Designing an antibody against a MerR family regulator

The target is a bacterial MerR family transcriptional regulator, possibly a single domain of it: MEHRQDEPVYVISIAAKLCDMHPQTLRLYERLGLVKPRRMDNRNRLYSDEDINRLRQIQRLTRDLGVNLAGVEVILNLLEQMEQMRAEMQAELDRLRAELAKRS

The starting antibody Fv, numbered sequentially along each chain (H: heavy, L: light, with target residues unprefixed): VH: QVQLQQSGPEDVKPGASVKISCKASGYSIDDDDDEWNWVKQSPGKGLEWLAHIESGGDTEYNPSLKSRATLTVDKSSSTVYLELRSLTSEDSSVYYCARARTIDGLAAMDYWGQGTTVTVSS VL: DIVMTQTPSSLPVSLGDQASISCRSSQSVLVDDDYIFLEWYLQKPGQSPKLLIYKASNRASGVPDRFSGSGSGTDFTLKISRVEAEDLGIYYCFQNYNSPYTFGAGTKLELK

A model of the two together, with the target as the first chain:
């Protein structure tokens, strides 16, 4: 796994095996918007390592914690919003540090 | 209105190949969420799922086809094809194409073609 | 392979009767306690199959409310509250959970 986390590398059969899921479960999750594999040149969908991590997170929430898919959707959306907030705060911190360095 | 129009009947000899077409009208098959299924019905018998192809090209085949089938999609003509090779009398059946579209996260076969009769006679 | 067992194979009725058709899968077709990959199709004489029910209980567009589906896991039932002449034909259950996807053998709904 010496490639970018967002690089699409796995066909659905391999992705399903890596996540211990049936391919139809992966198709369901895509239809529900829980995972968004890349489609290339009218070819099979390909999953990235980032996608595999997301599928494993869905699996943990469903199989291990008993969260239904409506709850999974909410949790994943909230986690995305939290990361967006974190990134915006980090960008503002970087801007302020640059300003302080110019004044010193 | 969505309609699926299949190619006409085929009368062929054992060992031959057939290529059945299924043309969609009333919409474009550029939608990557649609699945195109082929279902076989032998005379006086039930239904057997054979294969599906997605608009993006992903395929899945019933092992009962023994690698004798190939599905293709031509987006420019909105047509899906089933090629079936090395035909035997067991392949004499009606072949349906059916579109499965995403409904509430599921893909169910909501539109069916009229069927294509294939007769394999010695 | 998931085997879909339908009972009865033939169901003679009079118009206006209630009808009940059973389908049992050899494995669960339920994902995450929420999504049921079980569908019902009707094939009227001389016609292509037509989708009646998806997700075990959801009626497809244009399907009358006298059709109802129920069940989860491995045991499923299709009920017709008052049979009409247009309901006659062969009913198939179908699992779309694990390949190869499979139909039941069919239940013929016919007049006595």
């Amino acid at each position: 796994m010496e490639h970018r986390q967002d690089e699409p590398v796995y066909v659905i059969s391999i992705a399903a095996k890596l996540c211990d899921m049936h391919p139809q479960t992966l198709r369901l999750y895509e239809r529900l918007g829980l995972v968004k594999p890349r489609r290339m040149d009218n070819r099979n969908r390909l999953y990235s390592d980032e996608d595999i991590n997301r599928l494993r997170q869905i699996q943990r929430l469903t199989r291990d914690l008993g969260v239904n898919l409506a709850g999974v959707e909410v949790i994943l959306n909230l986690l995305e919003q939290m990361e967006q907030m974190r990134a915006e705060m980090q960008a503002e911190l970087d801007r302020l540090r640059a300003e302080l360095a110019k004044r010193s | 209105q969505v309609q699926l129009q299949q190619s006409g009947p085929e009368d062929v000899k054992p060992g031959a190949s057939v290529k059945i077409s299924c043309k969609a009208s009333g919409y474009s098959i550029d939608d990557d969420d649609d699945e195109w299924n082929w279902v076989k019905q032998s005379p006086g018998k039930g239904l057997e799922w054979l294969a599906h192809i997605e608009s993006g090209g992903d395929t899945e085949y019933n092992p009962s086809l023994k690698s004798r089938a190939t599905l293709t999609v031509d987006k420019s003509s909105s047509t899906v094809y089933l090629e079936l090779r090395s035909l035997t009398s067991e392949d004499s059946s009606v072949y349906y194409c059916a579109r499965a579209r995403t409904i509430d996260g599921l893909a169910a076969m909501d539109y069916w073609g009229q069927g294509t009769t294939v007769t394999v006679s010695s | 392979d998931i085997v879909m067992t339908q009972t009865p194979s033939s169901l003679p009725v009079s118009l206006g009767d209630q009808a009940s058709i059973s389908c049992r899968s050899s494995q669960s077709v339920l994902v995450d306690d929420d999504y049921i990959f079980l569908e019902w199709y009707l094939q009227k004489p001389g016609q292509s199959p037509k989708l009646l029910i998806y997700k075990a209980s959801n009626r497809a567009s244009g399907v009358p409310d006298r059709f109802s589906g129920s069940g989860s896991g491995t045991d499923f039932t299709l009920k017709i509250s008052r049979v009409e002449a247009e309901d006659l034909g062969i009913y198939y259950c179908f699992q779309n959970y694990n390949s190869p996807y499979t139909f039941g053998a069919g239940t013929k709904l016919e007049l006595k």

All structures and binding effects here are a model's best guesses, computed rather than measured.

In CDR-L3, L:Tyr97 packs against His22 and hydrogen bonds to it. After L:Y97R, how well does the antibody bind? Less well than before, the prediction says, so the start remains the working design. The mutant has no reliable pose to inspect, but a flexible, charged arginine may be a poor substitute for a flat ring beside histidine.

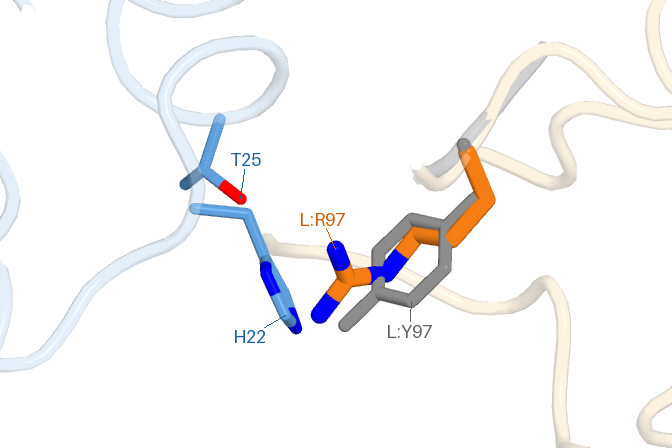
L:Y97R laid onto the earlier pose near His22 and Thr25, with the old side chain gray, the new one orange and target residues blue. Here and below, any dashes link polar atoms that lie close in one sampled model; some don't hold up in repeat predictions, and the text doesn't count them.

H:Glu54, in CDR-H2, forms salt bridges with Arg27, Arg39 and Arg45. Would you expect H:E54K to help the antibody engage the target? No, it is predicted to hinder engagement, and is dropped. The model cannot place this mutant with confidence. Lysine presumably turns attraction to the arginine cluster into repulsion.

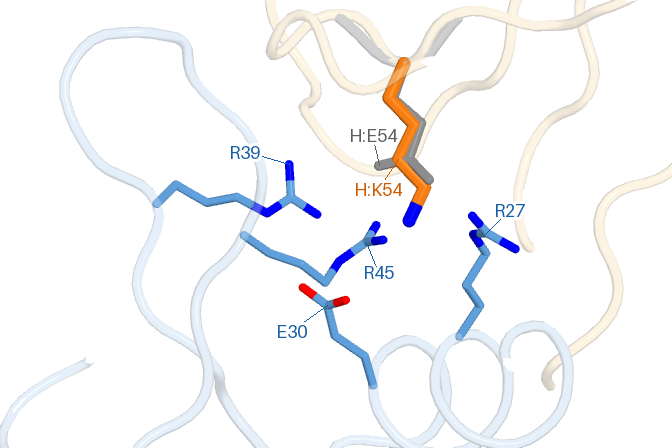
H:E54K laid onto the earlier pose, with Arg27, Glu30, Arg39 and Arg45.

Does L:Y97W, another swap of the tyrosine that touches His22, make the antibody stickier? No, it is modelled as about equally sticky, and the tyrosine stays. Tryptophan packs on His22 and Gln24 without the hydrogen bond, while H:Glu60 loses its salt bridge and CDR-L1 some packing. An aromatic ring seems to matter more here than the hydroxyl.

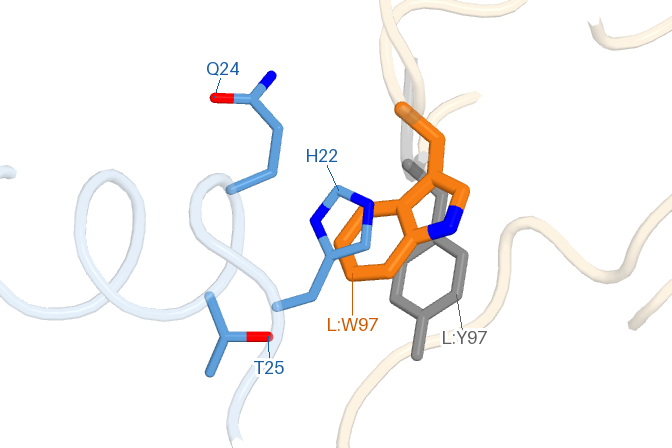
L:Y97W with His22, Gln24 and Thr25.

L:Tyr35, in CDR-L1, rests on the target's Leu28, Leu32 and Leu69. Is L:Y35I deleterious to binding? Yes, severely so in the prediction, and it is discarded. No dependable pose emerges. Isoleucine is hydrophobic too, but is probably too short and branched to cover this leucine patch as the ring does.

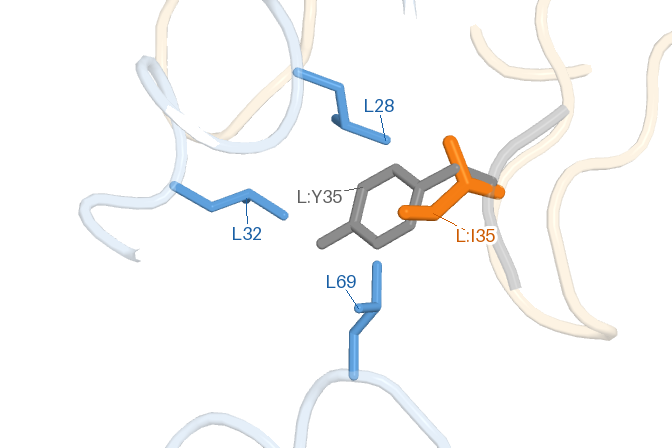
L:Y35I laid onto the earlier pose, with the target's Leu28, Leu32 and Leu69.

H:Glu60, in CDR-H2, makes a salt bridge with Arg27. Would the H:E60R mutant bind less well than the working design? Yes, it is expected to bind far less well, and the glutamate stays. Its pose is uncertain, but the likely trouble is a positive charge facing Arg27.

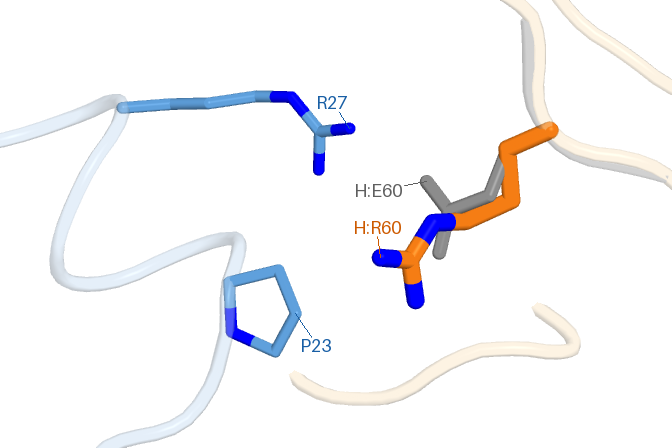
H:E60R laid onto the earlier pose, with Pro23 and Arg27.

H:Asp32 belongs to a run of acidic residues in CDR-H1 and only grazes Arg39. After H:D32L, how well does the antibody bind? It is predicted to bind better, and this mutant becomes the working design. Leucine packs against Arg39 and Asn42, and H:Gly56 gains a backbone hydrogen bond with Asn44. A neutral side chain may settle against this target loop more easily than an aspartate whose charge is poorly paired.

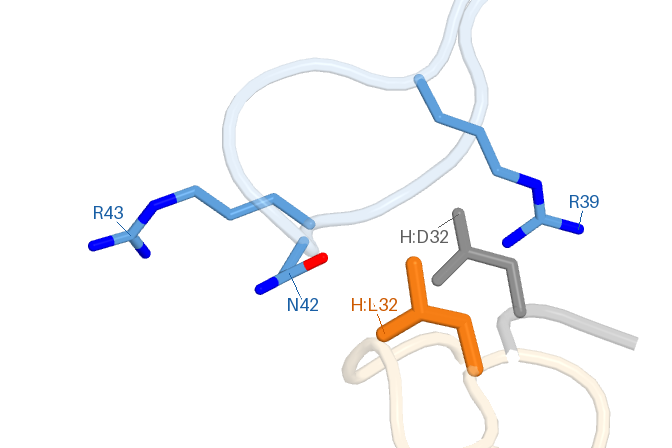
H:D32L with Arg39, Asn42 and Arg43.

H:Gly56, in CDR-H2, now bonds backbone to backbone with Asn44. Would you expect H:G56Y to help engagement? No, the model has it hindering engagement badly, so it is set aside. The backbone bond moves to Asn42, H:Asp58 loses its hydrogen bonds to Asn44, and L:Tyr101 leaves Gln24. A bulky residue probably disturbs the close fit between the two loops.

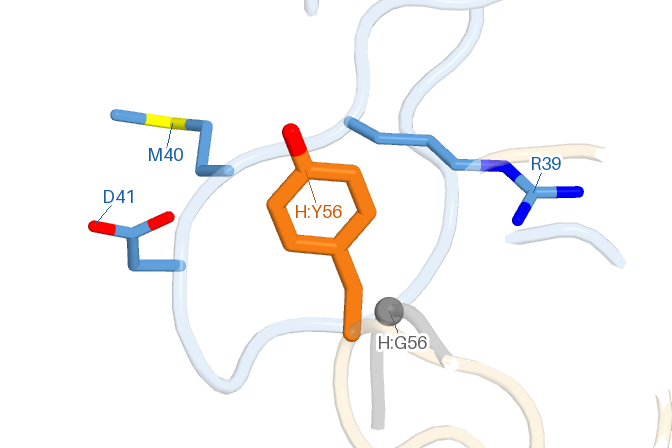
H:G56Y with the old binder laid onto the new pose, near Arg39, Met40 and Asp41.

The new H:Leu32 lies against Arg39 and Asn42. Does H:L32G make the antibody stickier? No, it is computed to be less sticky, and leucine is retained. Glycine makes no lasting contact, and the bond between H:Gly56 and Asn44 disappears, although L:Asp32 gains a hydrogen bond to Thr62. Having no side chain at all may leave CDR-H1 too flexible.

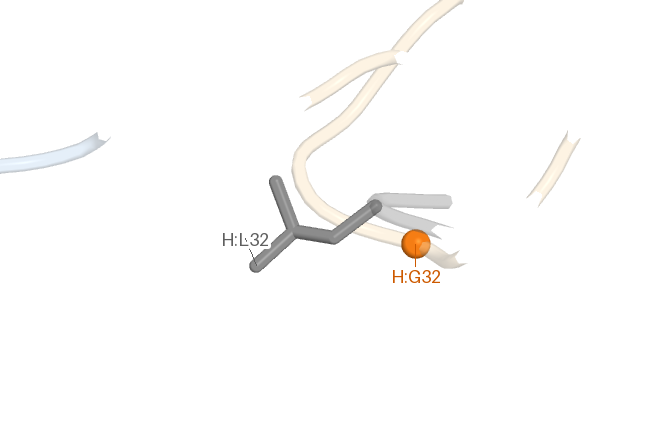
H:L32G with the old binder laid onto the new pose and no target residue near enough to draw.

H:Gly57, in CDR-H2, has a backbone hydrogen bond to Asn44. Is H:G57I deleterious? Yes, it is predicted to weaken binding, and is not kept. Isoleucine merely brushes Asn42, Arg43 and Asn44, and both H:Gly56 and H:Asp58 lose their hydrogen bonds to Asn44, though L:Phe37 gains packing on Gln24. The turn likely needs a shape that a branched residue resists.

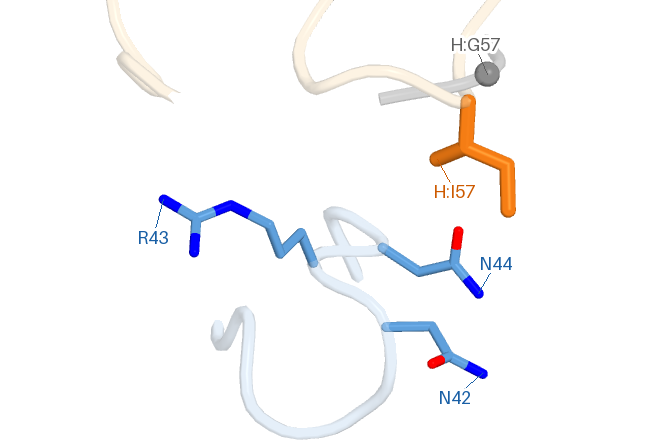
H:G57I with Asn42, Arg43 and Asn44.

H:L32A also replaces the leucine that packs on Arg39 and Asn42. Would this mutant bind less well than the working design? No, it is expected to bind about as well, and the working design is unchanged. Alanine hardly reaches Arg39, so leucine's packing looks dispensable. The benefit at this position may come from shedding the charge while avoiding the floppiness of glycine.

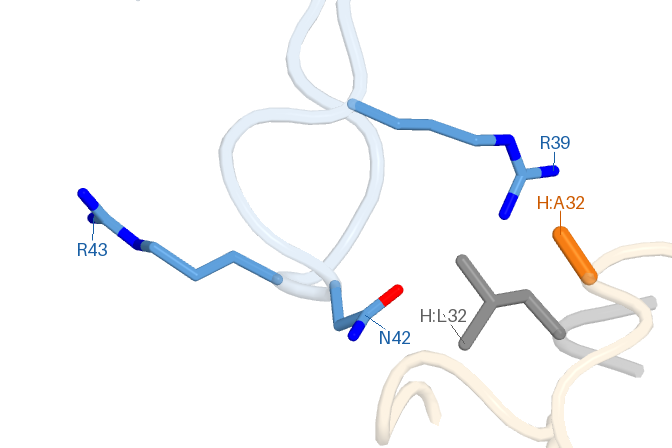
H:L32A with Arg39, Asn42 and Arg43.

H:Thr102, in CDR-H3, packs on Arg31 and hydrogen bonds to it. After H:T102E, how well does the antibody bind? Better, by the prediction, and the swap joins H:D32L in the working design. Glutamate packs on Arg31, while L:Val31 gains contact with Thr25 and L:Phe37 with Gln24. A negative charge plausibly suits the arginine, although this pose shows no salt bridge between them.

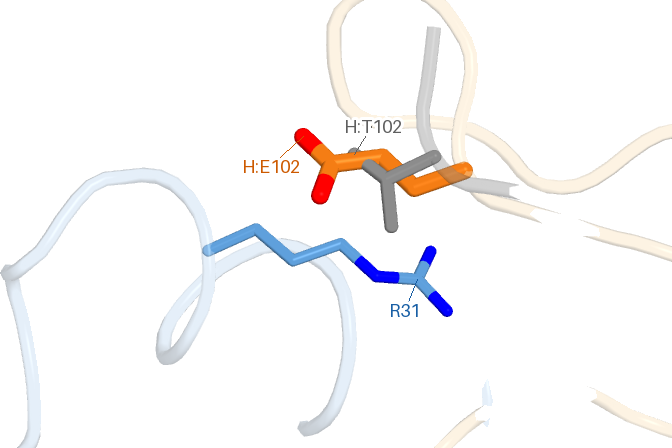
H:T102E with Arg31.

L:Val31, in CDR-L1, touches Thr25, Leu28 and Tyr29. Would you expect L:V31E to help engagement? No, predicted engagement is essentially unaffected, so valine stays. Glutamate still packs on Thr25 and Leu28 and adds hydrogen bonds to Thr25 and Tyr29. Those bonds may only repay the cost of drawing a charge out of water.

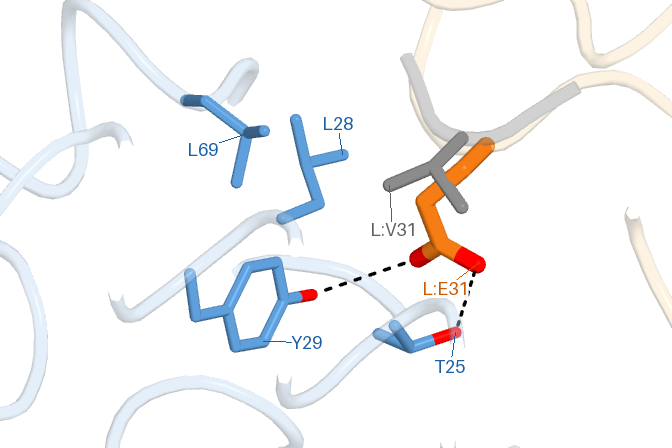
L:V31E with Thr25, Leu28, Tyr29 and Leu69.

H:Asp33, in CDR-H1, sits near the like charge of Glu30 and forms salt bridges with Arg39 and Arg45. Does H:D33P make the antibody stickier? No, it is modelled as much less sticky, and is rejected. Proline holds no stable contact, and the CDR-L1 contacts rearrange. Losing the salt bridges probably outweighs any relief from Glu30, and proline may also distort the loop.

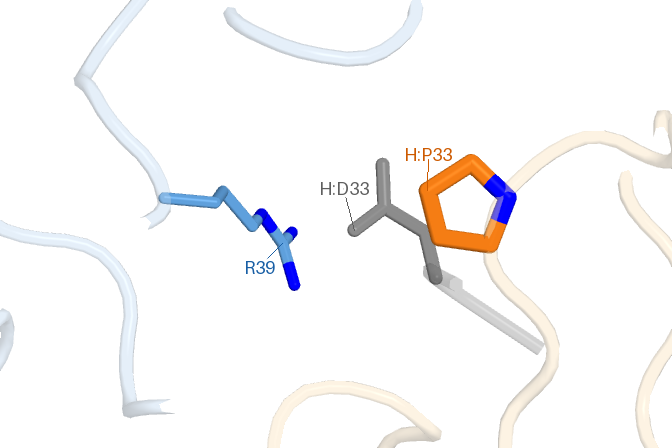
H:D33P with the old binder laid onto the new pose, near Arg39.

H:Glu35, also in CDR-H1, pairs with Arg27 and Arg31. Is H:E35T deleterious? No, it is neutral in the prediction, and the working design keeps glutamate. Threonine has no consistent contact with the target, so the contacts alone do not explain the result. Perhaps other acidic residues nearby satisfy these arginines well enough.

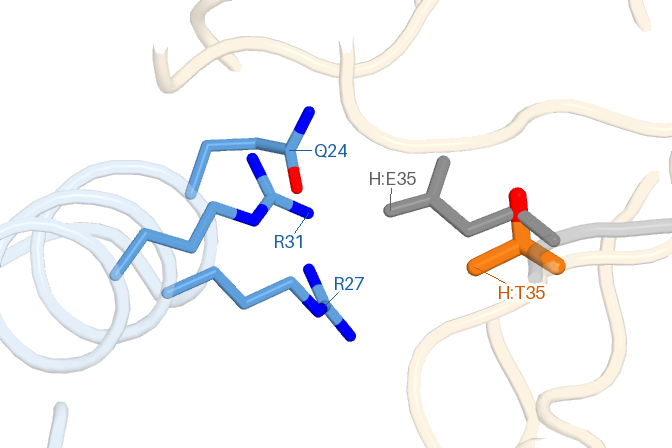
H:E35T with Gln24, Arg27 and Arg31.

H:Gly105, in CDR-H3, makes a backbone hydrogen bond to Arg31. Would the H:G105L mutant bind less well than the working design? No, it is predicted to bind better, and is adopted. Leucine keeps that bond and packs on the target's Arg31 and Leu32, probably extending the hydrophobic contact. H:Glu102 takes over the Arg31 salt bridge from H:Glu35. Asn44 gains contacts with H:Leu32 and H:Glu54 while losing a hydrogen bond each to H:Gly56 and H:Asp58.

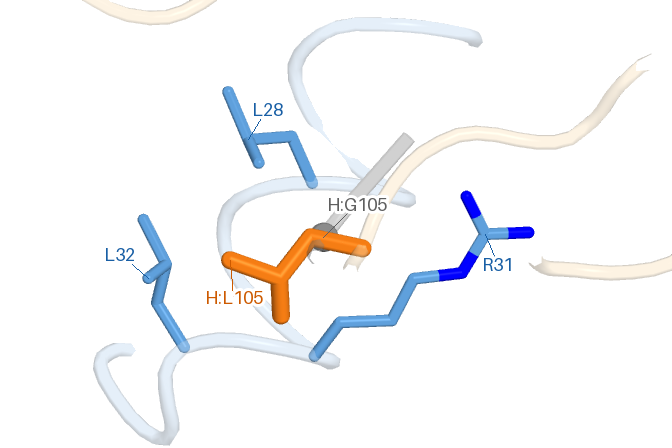
H:G105L with the target's Leu28, Arg31 and Leu32.

The best design overall carries H:D32L/H:T102E/H:G105L. It is predicted to bind far better than the start, with a confidently modelled interface: VH: QVQLQQSGPEDVKPGASVKISCKASGYSIDDLDDEWNWVKQSPGKGLEWLAHIESGGDTEYNPSLKSRATLTVDKSSSTVYLELRSLTSEDSSVYYCARAREIDLLAAMDYWGQGTTVTVSS VL: DIVMTQTPSSLPVSLGDQASISCRSSQSVLVDDDYIFLEWYLQKPGQSPKLLIYKASNRASGVPDRFSGSGSGTDFTLKISRVEAEDLGIYYCFQNYNSPYTFGAGTKLELK

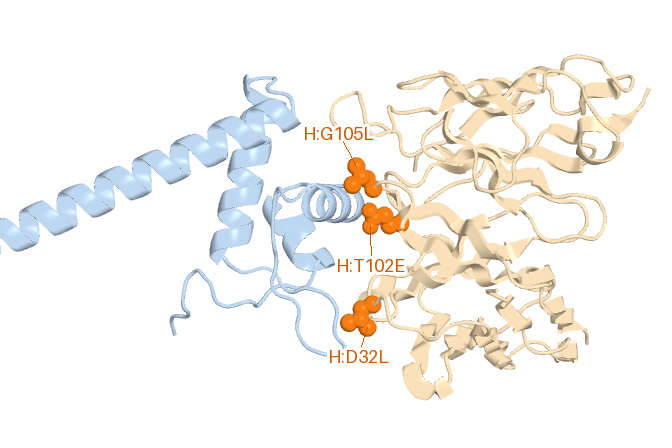
The final complex, with the target pale blue, the binder pale orange and side chains that differ from the start as orange spheres.

The predictions favor acidic side chains facing the target's arginines: H:Asp33, H:Glu54 and H:Asp58 around Arg27, Arg39 and Arg45, and H:Glu102 beside Arg31. H:Glu35 appears replaceable. Avoid proline at H:33 and positive charge at H:54 or H:60, even though H:Glu60 shows no salt bridge in the final pose.

Over the target's Leu28, Leu32 and Leu69, the predictions favor the broad ring of L:Tyr35 rather than isoleucine, with H:Leu105 adding hydrophobic contact alongside. L:31 accepts valine or glutamate. At His22, they favor an aromatic residue at L:97 over arginine, while the untested L:Asn96, L:Asn98 and L:Tyr101 supply further contacts to His22 and Gln24.

Against the loop from Asn42 to Asn44, they favor leucine or alanine at H:32 over aspartate or glycine. Keep the glycines at H:56 and H:57, where bulky side chains are predicted to weaken binding, likely by disrupting the hydrogen bonds to Asn44.